Shaping a minibinder against a Chloroflexota phosphoribosyltransferase domain

A site that mixes exposed hydrophobic side chains with charged residues and open loop backbone poses a chemical problem: a binder must cover the greasy groups without leaving the polar ones cut off from both water and partners. The site considered here belongs to a phosphoribosyltransferase domain-containing protein from Chloroflexota. All structures and binding changes described are computed predictions, not laboratory measurements.

Target sequence: MKHVYLTWSELEELVSRLIFKLNTPYDLILAITRGGIIPGGMIAEALKMKEVLTAAVLFPEDPGQRSMLSWPRFLQFPADELLRGRKILVVDNLWYRGRTIMAVKGRIEIAGGYPELAVLHWKKASSIFSDDEPNYYAQITEDFIHYPWQRIDDSDYRVRIEPSYS

Starting minibinder, 77 residues in four helices: MVDDSELESLQRAIDFYAAVLASGSLSAEEAEEYMRRIDDPEIAERWERLVEQMNDEQVDAAIEALEEAIRRYRRRR

In silico complex, binder last:
């Protein structure tokens, strides 16, 4: 498996690519924590959007195939009234298996919102949703991506935190 | 190891979880029931215990069943 270490400049290029594809306007951005926070903020600034909300969904990690059967835990999610009737751009860094972003999409739809899904990277061959795809993506890849914000926090603090994908 | 009655219960849980992941295909009534249950810690705990008891063959079968259930709900659009 190839490992790719993105620079901040490369991240800006991917976000620009993504923005160019978007079917604007949107009423708000919903950034999936943690990986969607930085790209979601970058898109919000570029589109001059003030409403940025977050969603935190945890799929407990377990080595091997059992992780595919993890039950989602919604640690934090916006109230339905904030979503109802709104066109919402859902932002994450990566679609790996697709569970997190599809669960978020579904919960928005149940609240009466209209979600569109945007990711920087789509691991198309790794997705468990063979008939679904992000509405917008910057790049399809099967490489292991190291995002620039993931490297800053361990070089000066003697702790290396590996990315977690879902 | 999961017995036959637990496998039937597991299949219903897989169908419910697949509905979570494909929720854009749910009726309003289904969606309300699903949201009520997805945040229930007791259901999450039962599910986790069932998965913990599975052998490798049962895990593989459950993953295949989940993927098939997701495709089924998606086709309902």
């Amino acid at each position: 498996m190839k490992h790719v270490y993105l620079t901040w400049s490369e991240l800006e290029e991917l976000v620009s690519r993504l923005i160019f594809k978007l079917n604007t306007p949107y009423d708000l951005i919903l950034a999936i924590t943690r990986g969607g926070i930085i790209p979601g903020g970058m898109i919000a600034e570029a589109l001059k959007m003030k409403e940025v909300l977050t969603a935190a969904v945890l799929f407990p990690e377990d080595p091997g195939q059992r992780s595919m059967l993890s039950w989602p835990r919604f640690l934090q999610f916006p109230a339905d009234e904030l979503l109802r009737g709104r066109k919402i751009l859902v932002v994450d860094n990566l679609w790996y298996r697709g569970r997190t972003i599809m669960a978020v999409k579904g919960r928005i739809e149940i609240a009466g919102g209209y979600p569109e899904l945007a990711v920087l990277h789509w691991k198309k061959a790794s997705s468990i949703f063979s008939d679904d795809e992000p509405n917008y993506y910057a790049q399809i890849t099967e490489d292991f991506i190291h995002y620039p914000w993931q490297r800053i926090d361990d070089s000066d603090y003697r702790v290396r935190i590996e990315p977690s994908y879902s | 190891m999961v017995d036959d009655s637990e496998l039937e219960s597991l299949q219903r849980a897989i169908d419910f979880y697949a509905a979570v992941l494909a929720s854009g295909s749910l009726s309003a009534e289904e969606a309300e029931e699903y949201m009520r249950r997805i945040d229930d810690p007791e259901i999450a705990e039962r599910w986790e215990r069932l998965v913990e008891q599975m052998n490798d063959e049962q895990v593989d079968a459950a993953i295949e069943a989940l993927e098939e259930a997701i495709r089924r709900y998606r086709r309902r659009r």

Each mutant is built on, and compared with, the best design so far, called the reference. Target residues are labelled as such, and all others belong to the binder.

A44L+V59L+E67L places leucines at positions that pack against target W71, pack against target Q65 and R66, and graze target I128, respectively. With these installed, the binder is predicted to be inferior. No reliable pose emerges, so contacts cannot explain the decline.

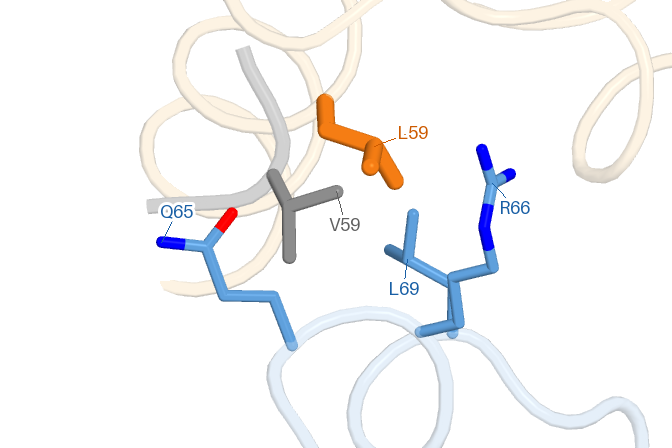
V59L is shown with target Q65, R66 and L69, the old side chain gray, the new one orange and the target's residues blue. Only one of the repeated predictions is pictured each time, with dashes for its possible hydrogen bonds; the text goes by what most predictions agree on, which may be fewer bonds.

A31W+W47T changes an alanine resting on target I110 and a tryptophan that packs against target L69 and W71 while hydrogen bonding to the former's backbone. In the model, the pair seems to hurt binding. The binder's placement becomes uncertain; crowding at 31 and the missing ring at 47 are both possible causes.

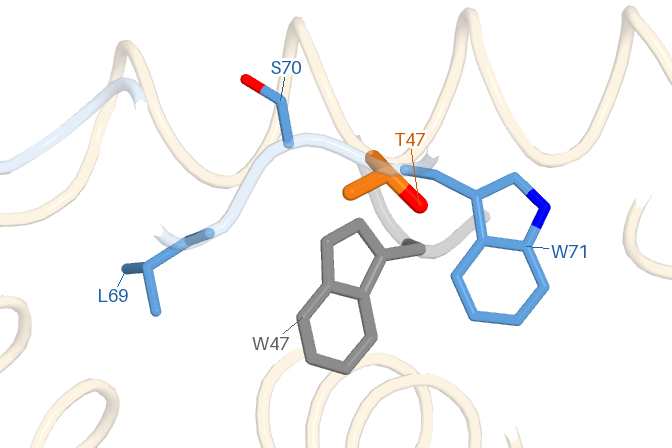
W47T is shown with target L69, S70 and W71.

R71K+R74A replaces two arginines in helix 4, one brushing target S130, the other salt-bridged to target D132. Next to the reference, this mutant is predicted to bind better, and it is carried forward. Both new residues touch the target only lightly, while Y17 gains packing on target F59 and a hydrogen bond to target R99. The salt bridge from 74 appears dispensable.

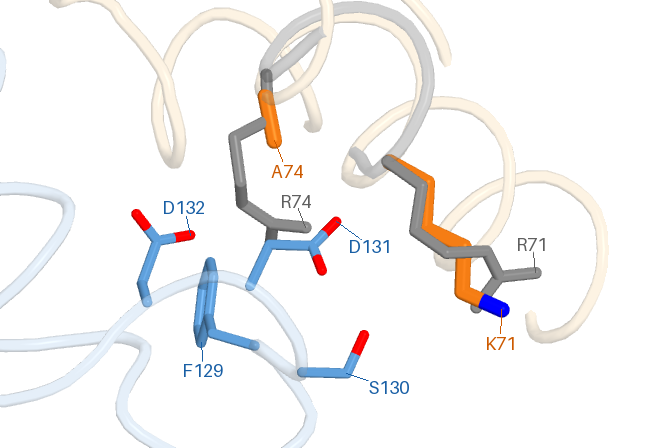
R74A and R71K are shown with target F129, S130, D131 and D132.

A44D+V51A+E67S alters the alanine on target W71, a valine engaging target R66 and L69, and the glutamate near target I128. Predicted affinity turns out much lower. No dependable complex results, though a carboxylate beside the target's indole ring is a plausible liability.

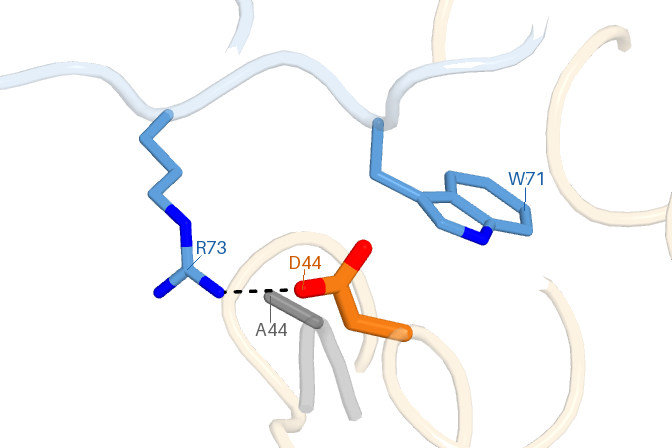
A44D is shown with target W71 and R73.

L26W+M35V changes a loop leucine that skims target I110 and a helix 2 methionine packed against it. The resulting binder is expected to be inferior. V35 keeps its contact, W26 finds no stable partner, and Y17 leaves target L69, suggesting that the added bulk buys no packing.

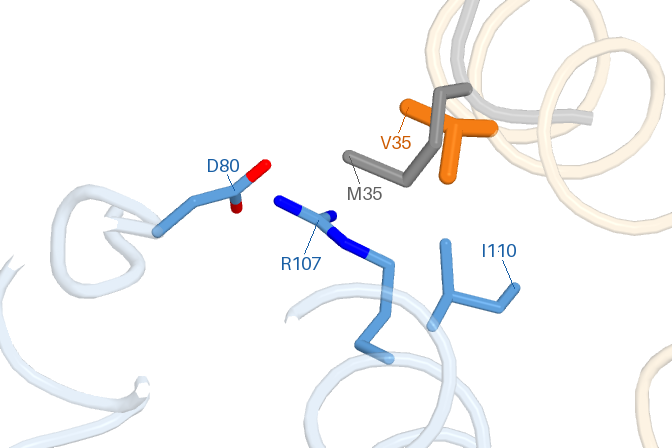
M35V is shown with target R107 and I110.

A22L+S23A+D39Q replaces a loop alanine with no steady partner, a serine grazing target G106, R107 and I110, and an aspartate salt-bridged to target R107. The combination seems to help modelled binding greatly and becomes the reference. L22 reaches target F129, A23 settles on target G106 and I110, and M35 packs against target R107, which Q39 releases. New hydrophobic contact probably outweighs the lost ion pair, though no single mutation can be credited.

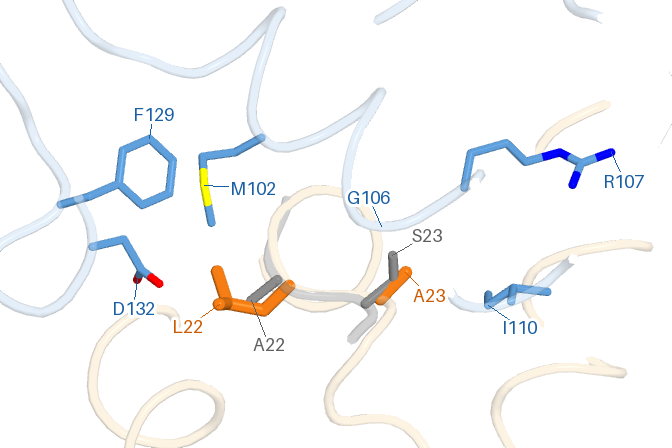
S23A and A22L are shown with target G106, I110 and F129.

W47E+V51T+I70V alters the tryptophan on target L69 and W71, the valine on target R66 and L69, and an isoleucine on target I128 and F129. Beside the reference, it is predicted to bind far worse. T51 retains its partners, but E47 loses both packing and hydrogen bonding to target L69, and V70 loses target I128. Thinner coverage of two hydrophobic patches may be responsible.

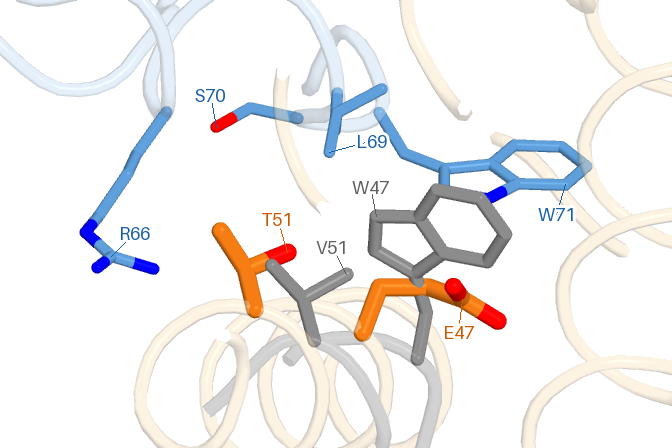
V51T and W47E are shown with target R66, L69 and W71.

F16G+A31V+K71R changes a phenylalanine against target W71, the alanine on target I110, and the lysine near target S130. Computed affinity comes out much lower. V31 and R71 make roughly the old contacts, whereas G16 makes no lasting one. Removing the ring likely uncovers part of target W71, and glycine may loosen helix 1.

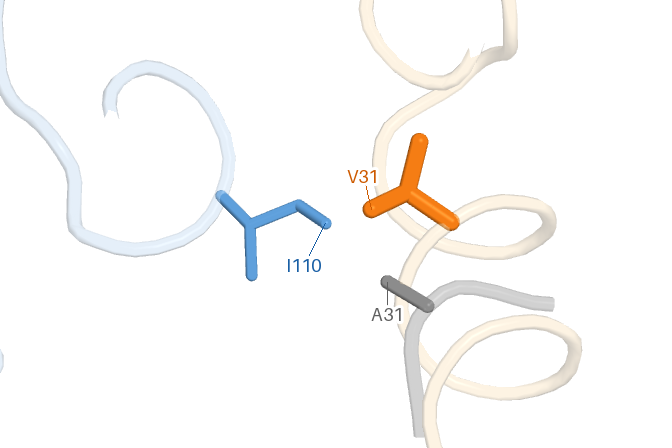
A31V is shown with target I110.

A13G+I43P+W47H changes three neighbours of target W71: A13 brushes it, while I43 and W47 pack against it. With these mutations, the binder is predicted to be superior and becomes the reference. G13 and P43 touch that tryptophan lightly, and H47 packs against target S70 and W71, preserving the bond to the target L69 backbone. Histidine, unlike threonine or glutamate, shares tryptophan's ring NH, which may explain its fit. E48 and V51 also gain packing, on target P60 and R66 respectively.

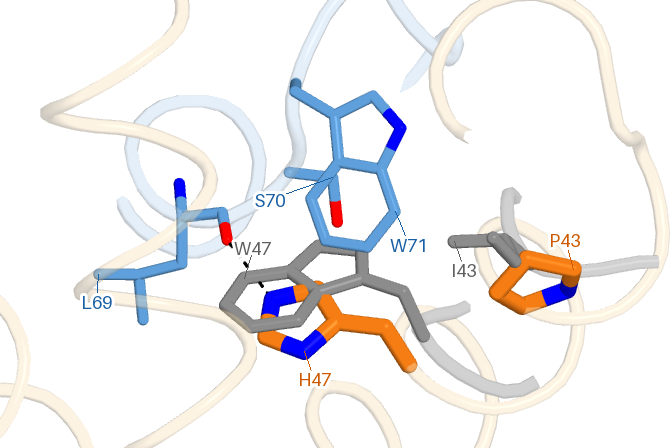
W47H and I43P are shown with target L69, S70 and W71.

I14Y+L21V+A74H replaces an isoleucine on target L69, a leucine on target R99 and F129, and the alanine near target D131 and D132. This set seems to hurt predicted binding badly. Without a trustworthy pose, too much bulk at 14 and too little reach at 21 remain conjectures.

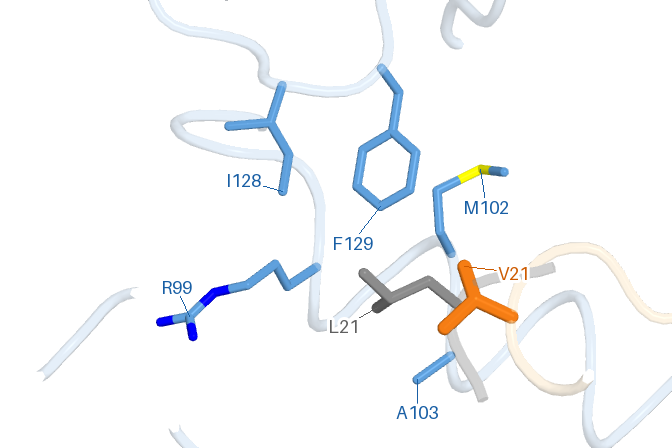
L21V is shown with target R99, A103 and F129.

M35N+I38Y+A74S alters the methionine on target R107 and I110, an isoleucine on target W71 and F74, and the alanine near target D132. Relative to the reference, it is expected to bind far worse. Y38 hydrogen bonds to the target P72 backbone and S74 to target D132, but Y38 leaves target W71 and N35 only skims target I110. The new bonds apparently fail to repay the lost packing.

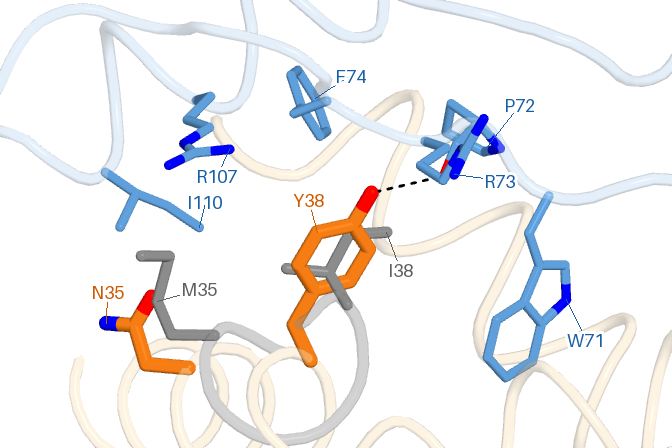
I38Y and M35N are shown with target W71, P72, F74, R107 and I110.

V20M+A31L+V59Q enlarges a valine loosely touching target W71, P72, M102 and A103, the alanine now grazing target I110, and a valine on target R66. Modelled affinity falls sharply. Yet M20 packs against target W71 and P72, L31 meets target I110, and Q59 bonds to the target R66 backbone. Meanwhile Y34 and M35 lose target R107 and I38 loses target F74, so the extra volume may displace helix 2.

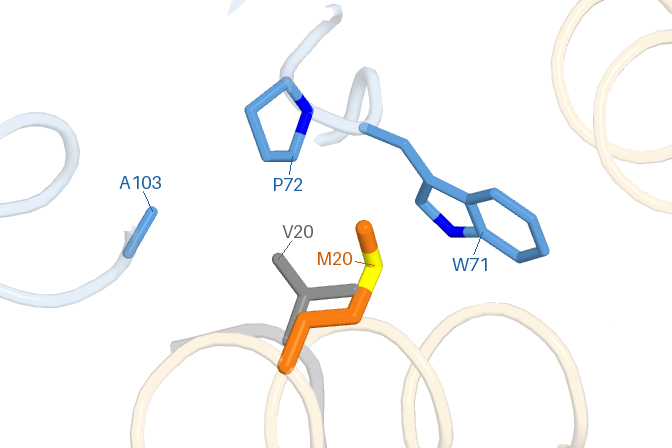
V20M is shown with target W71, P72 and A103.

Y34E+E48D+R77Y replaces a tyrosine on target R107 and I110, the glutamate on target P60, and the terminal arginine, salt-bridged to target D132 but close to target K105. So altered, the binder is predicted to be far inferior. D48 gains a salt bridge to target R73, but E34 scarcely reaches target I110 and Y77 disengages. The losses at 34 and 77 probably dominate.

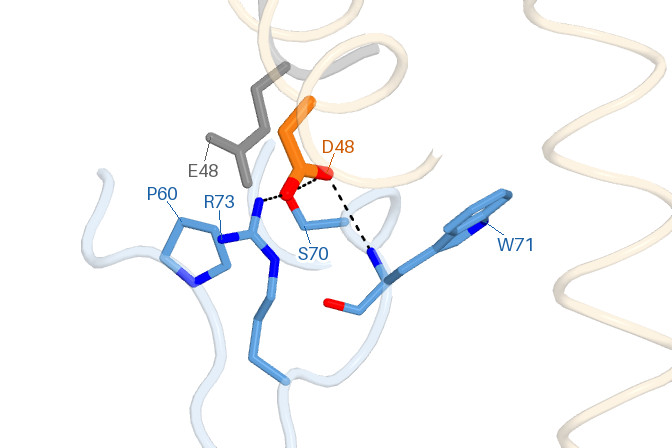
E48D is shown with target P60, S70, W71 and R73.

A44M+E48P+R77I changes the residues contacting target W71, P60 and D132, respectively. These mutations seem to damage computed binding severely. The model settles on no convincing arrangement; crowding at 44, a proline within helix 3 and the lost charge at 77 could each contribute.

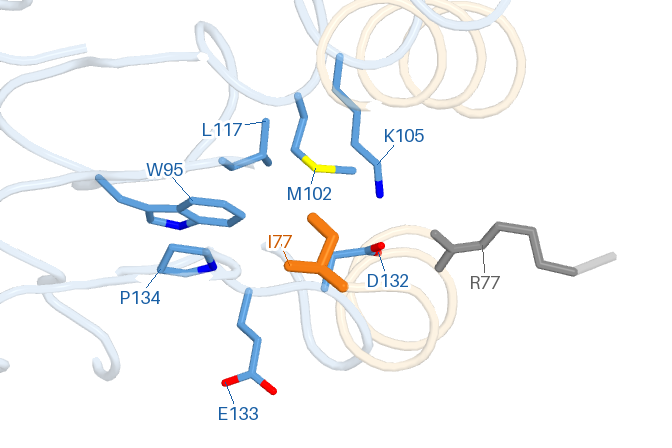
R77I, laid onto the earlier design's pose, is shown with target K105 and D132.

Y17F+A23M+I63T alters the tyrosine that lies along target L69, S70 and W71 and bonds to target R99, the alanine on target G106 and I110, and an isoleucine on target Q65 and L69. Against the reference, it is predicted to bind much worse. F17 packs broadly but lacks the hydrogen bond, T63 makes only glancing contact, and M23 keeps its partners while Y34 loses target R107 and I110. The missing hydroxyl and the reduced packing are both plausible causes.

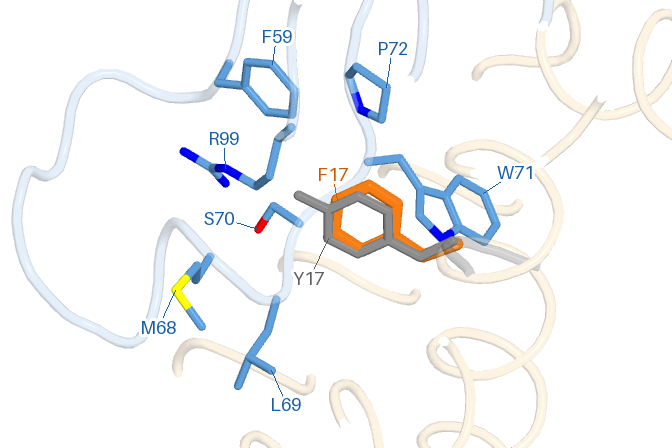
Y17F is shown with target F59, L69, S70, W71, P72 and R99.

G13S+Y34H+E52K replaces the glycine near target W71, the tyrosine on target R107 and I110, and a glutamate brushing target R66. Expected affinity turns out lower. S13 packs against target W71 as Y17 leaves it, K52 stays peripheral, and H34 holds no steady contact. As with glutamate at 34, losing the tyrosine's packing seems costly.

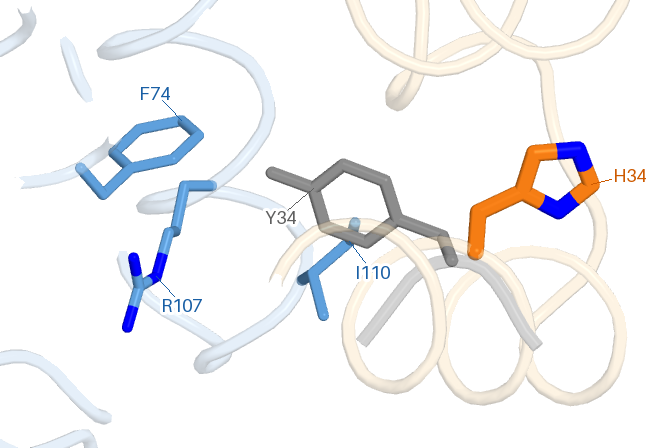
Y34H is shown with target F74, R107 and I110.

E32Q+R37Y+N55S changes a glutamate without a stable partner, a helix 2 arginine grazing target W71, and a loop asparagine grazing target R66. With these installed, the binder is predicted to be superior and becomes the reference. Y37 packs against target W71 and F74 and hydrogen bonds to the target P72 backbone, with a further backbone bond to target R73, although M35 loses its packing. Since neither Q32 nor S55 engages the target, Y37 is the likeliest contributor, but it is not tested alone.

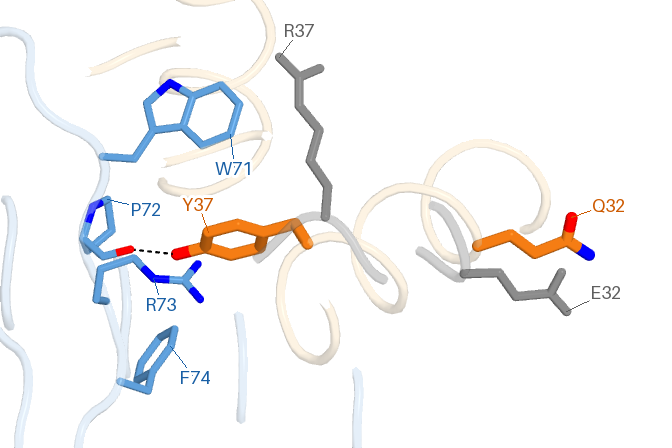
R37Y and E32Q are shown with target W71, P72, R73 and F74.

This last reference is the best design overall, with a confidently modelled interface and far better predicted binding than the start. It carries A13G+A22L+S23A+E32Q+R37Y+D39Q+I43P+W47H+N55S+R71K+R74A.

Final sequence: MVDDSELESLQRGIDFYAAVLLAGSLSAEEAQEYMRYIQDPEPAERHERLVEQMSDEQVDAAIEALEEAIKRYARRR

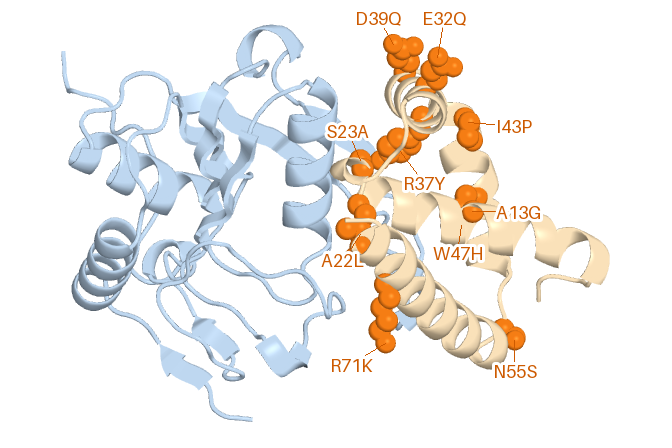
The final complex is shown with the target pale blue, the binder pale orange and the side chains that differ from the start as orange spheres.

Because mutations come in groups, preferences at single positions remain inferences. The predictions favor surrounding target W71 with rings, supplied by F16, Y17, Y37 and H47, the last three of which also form hydrogen bonds. They favor aliphatic side chains at 14, 51, 59 and 63 around target L69, and L21, L22 and I70 against target F129. Target I110 is well served by a small A23 and an aromatic Y34, with I38 packing nearby on target F74 and R107. At the rim, R77 pairs with target D132, whereas the salt bridges from 39 and 74 appear expendable. The predictions disfavor enlarging A31 or A44, stripping the rings from 16 or 47, and trading hydrophobic packing for short polar side chains, even when new hydrogen bonds appear elsewhere.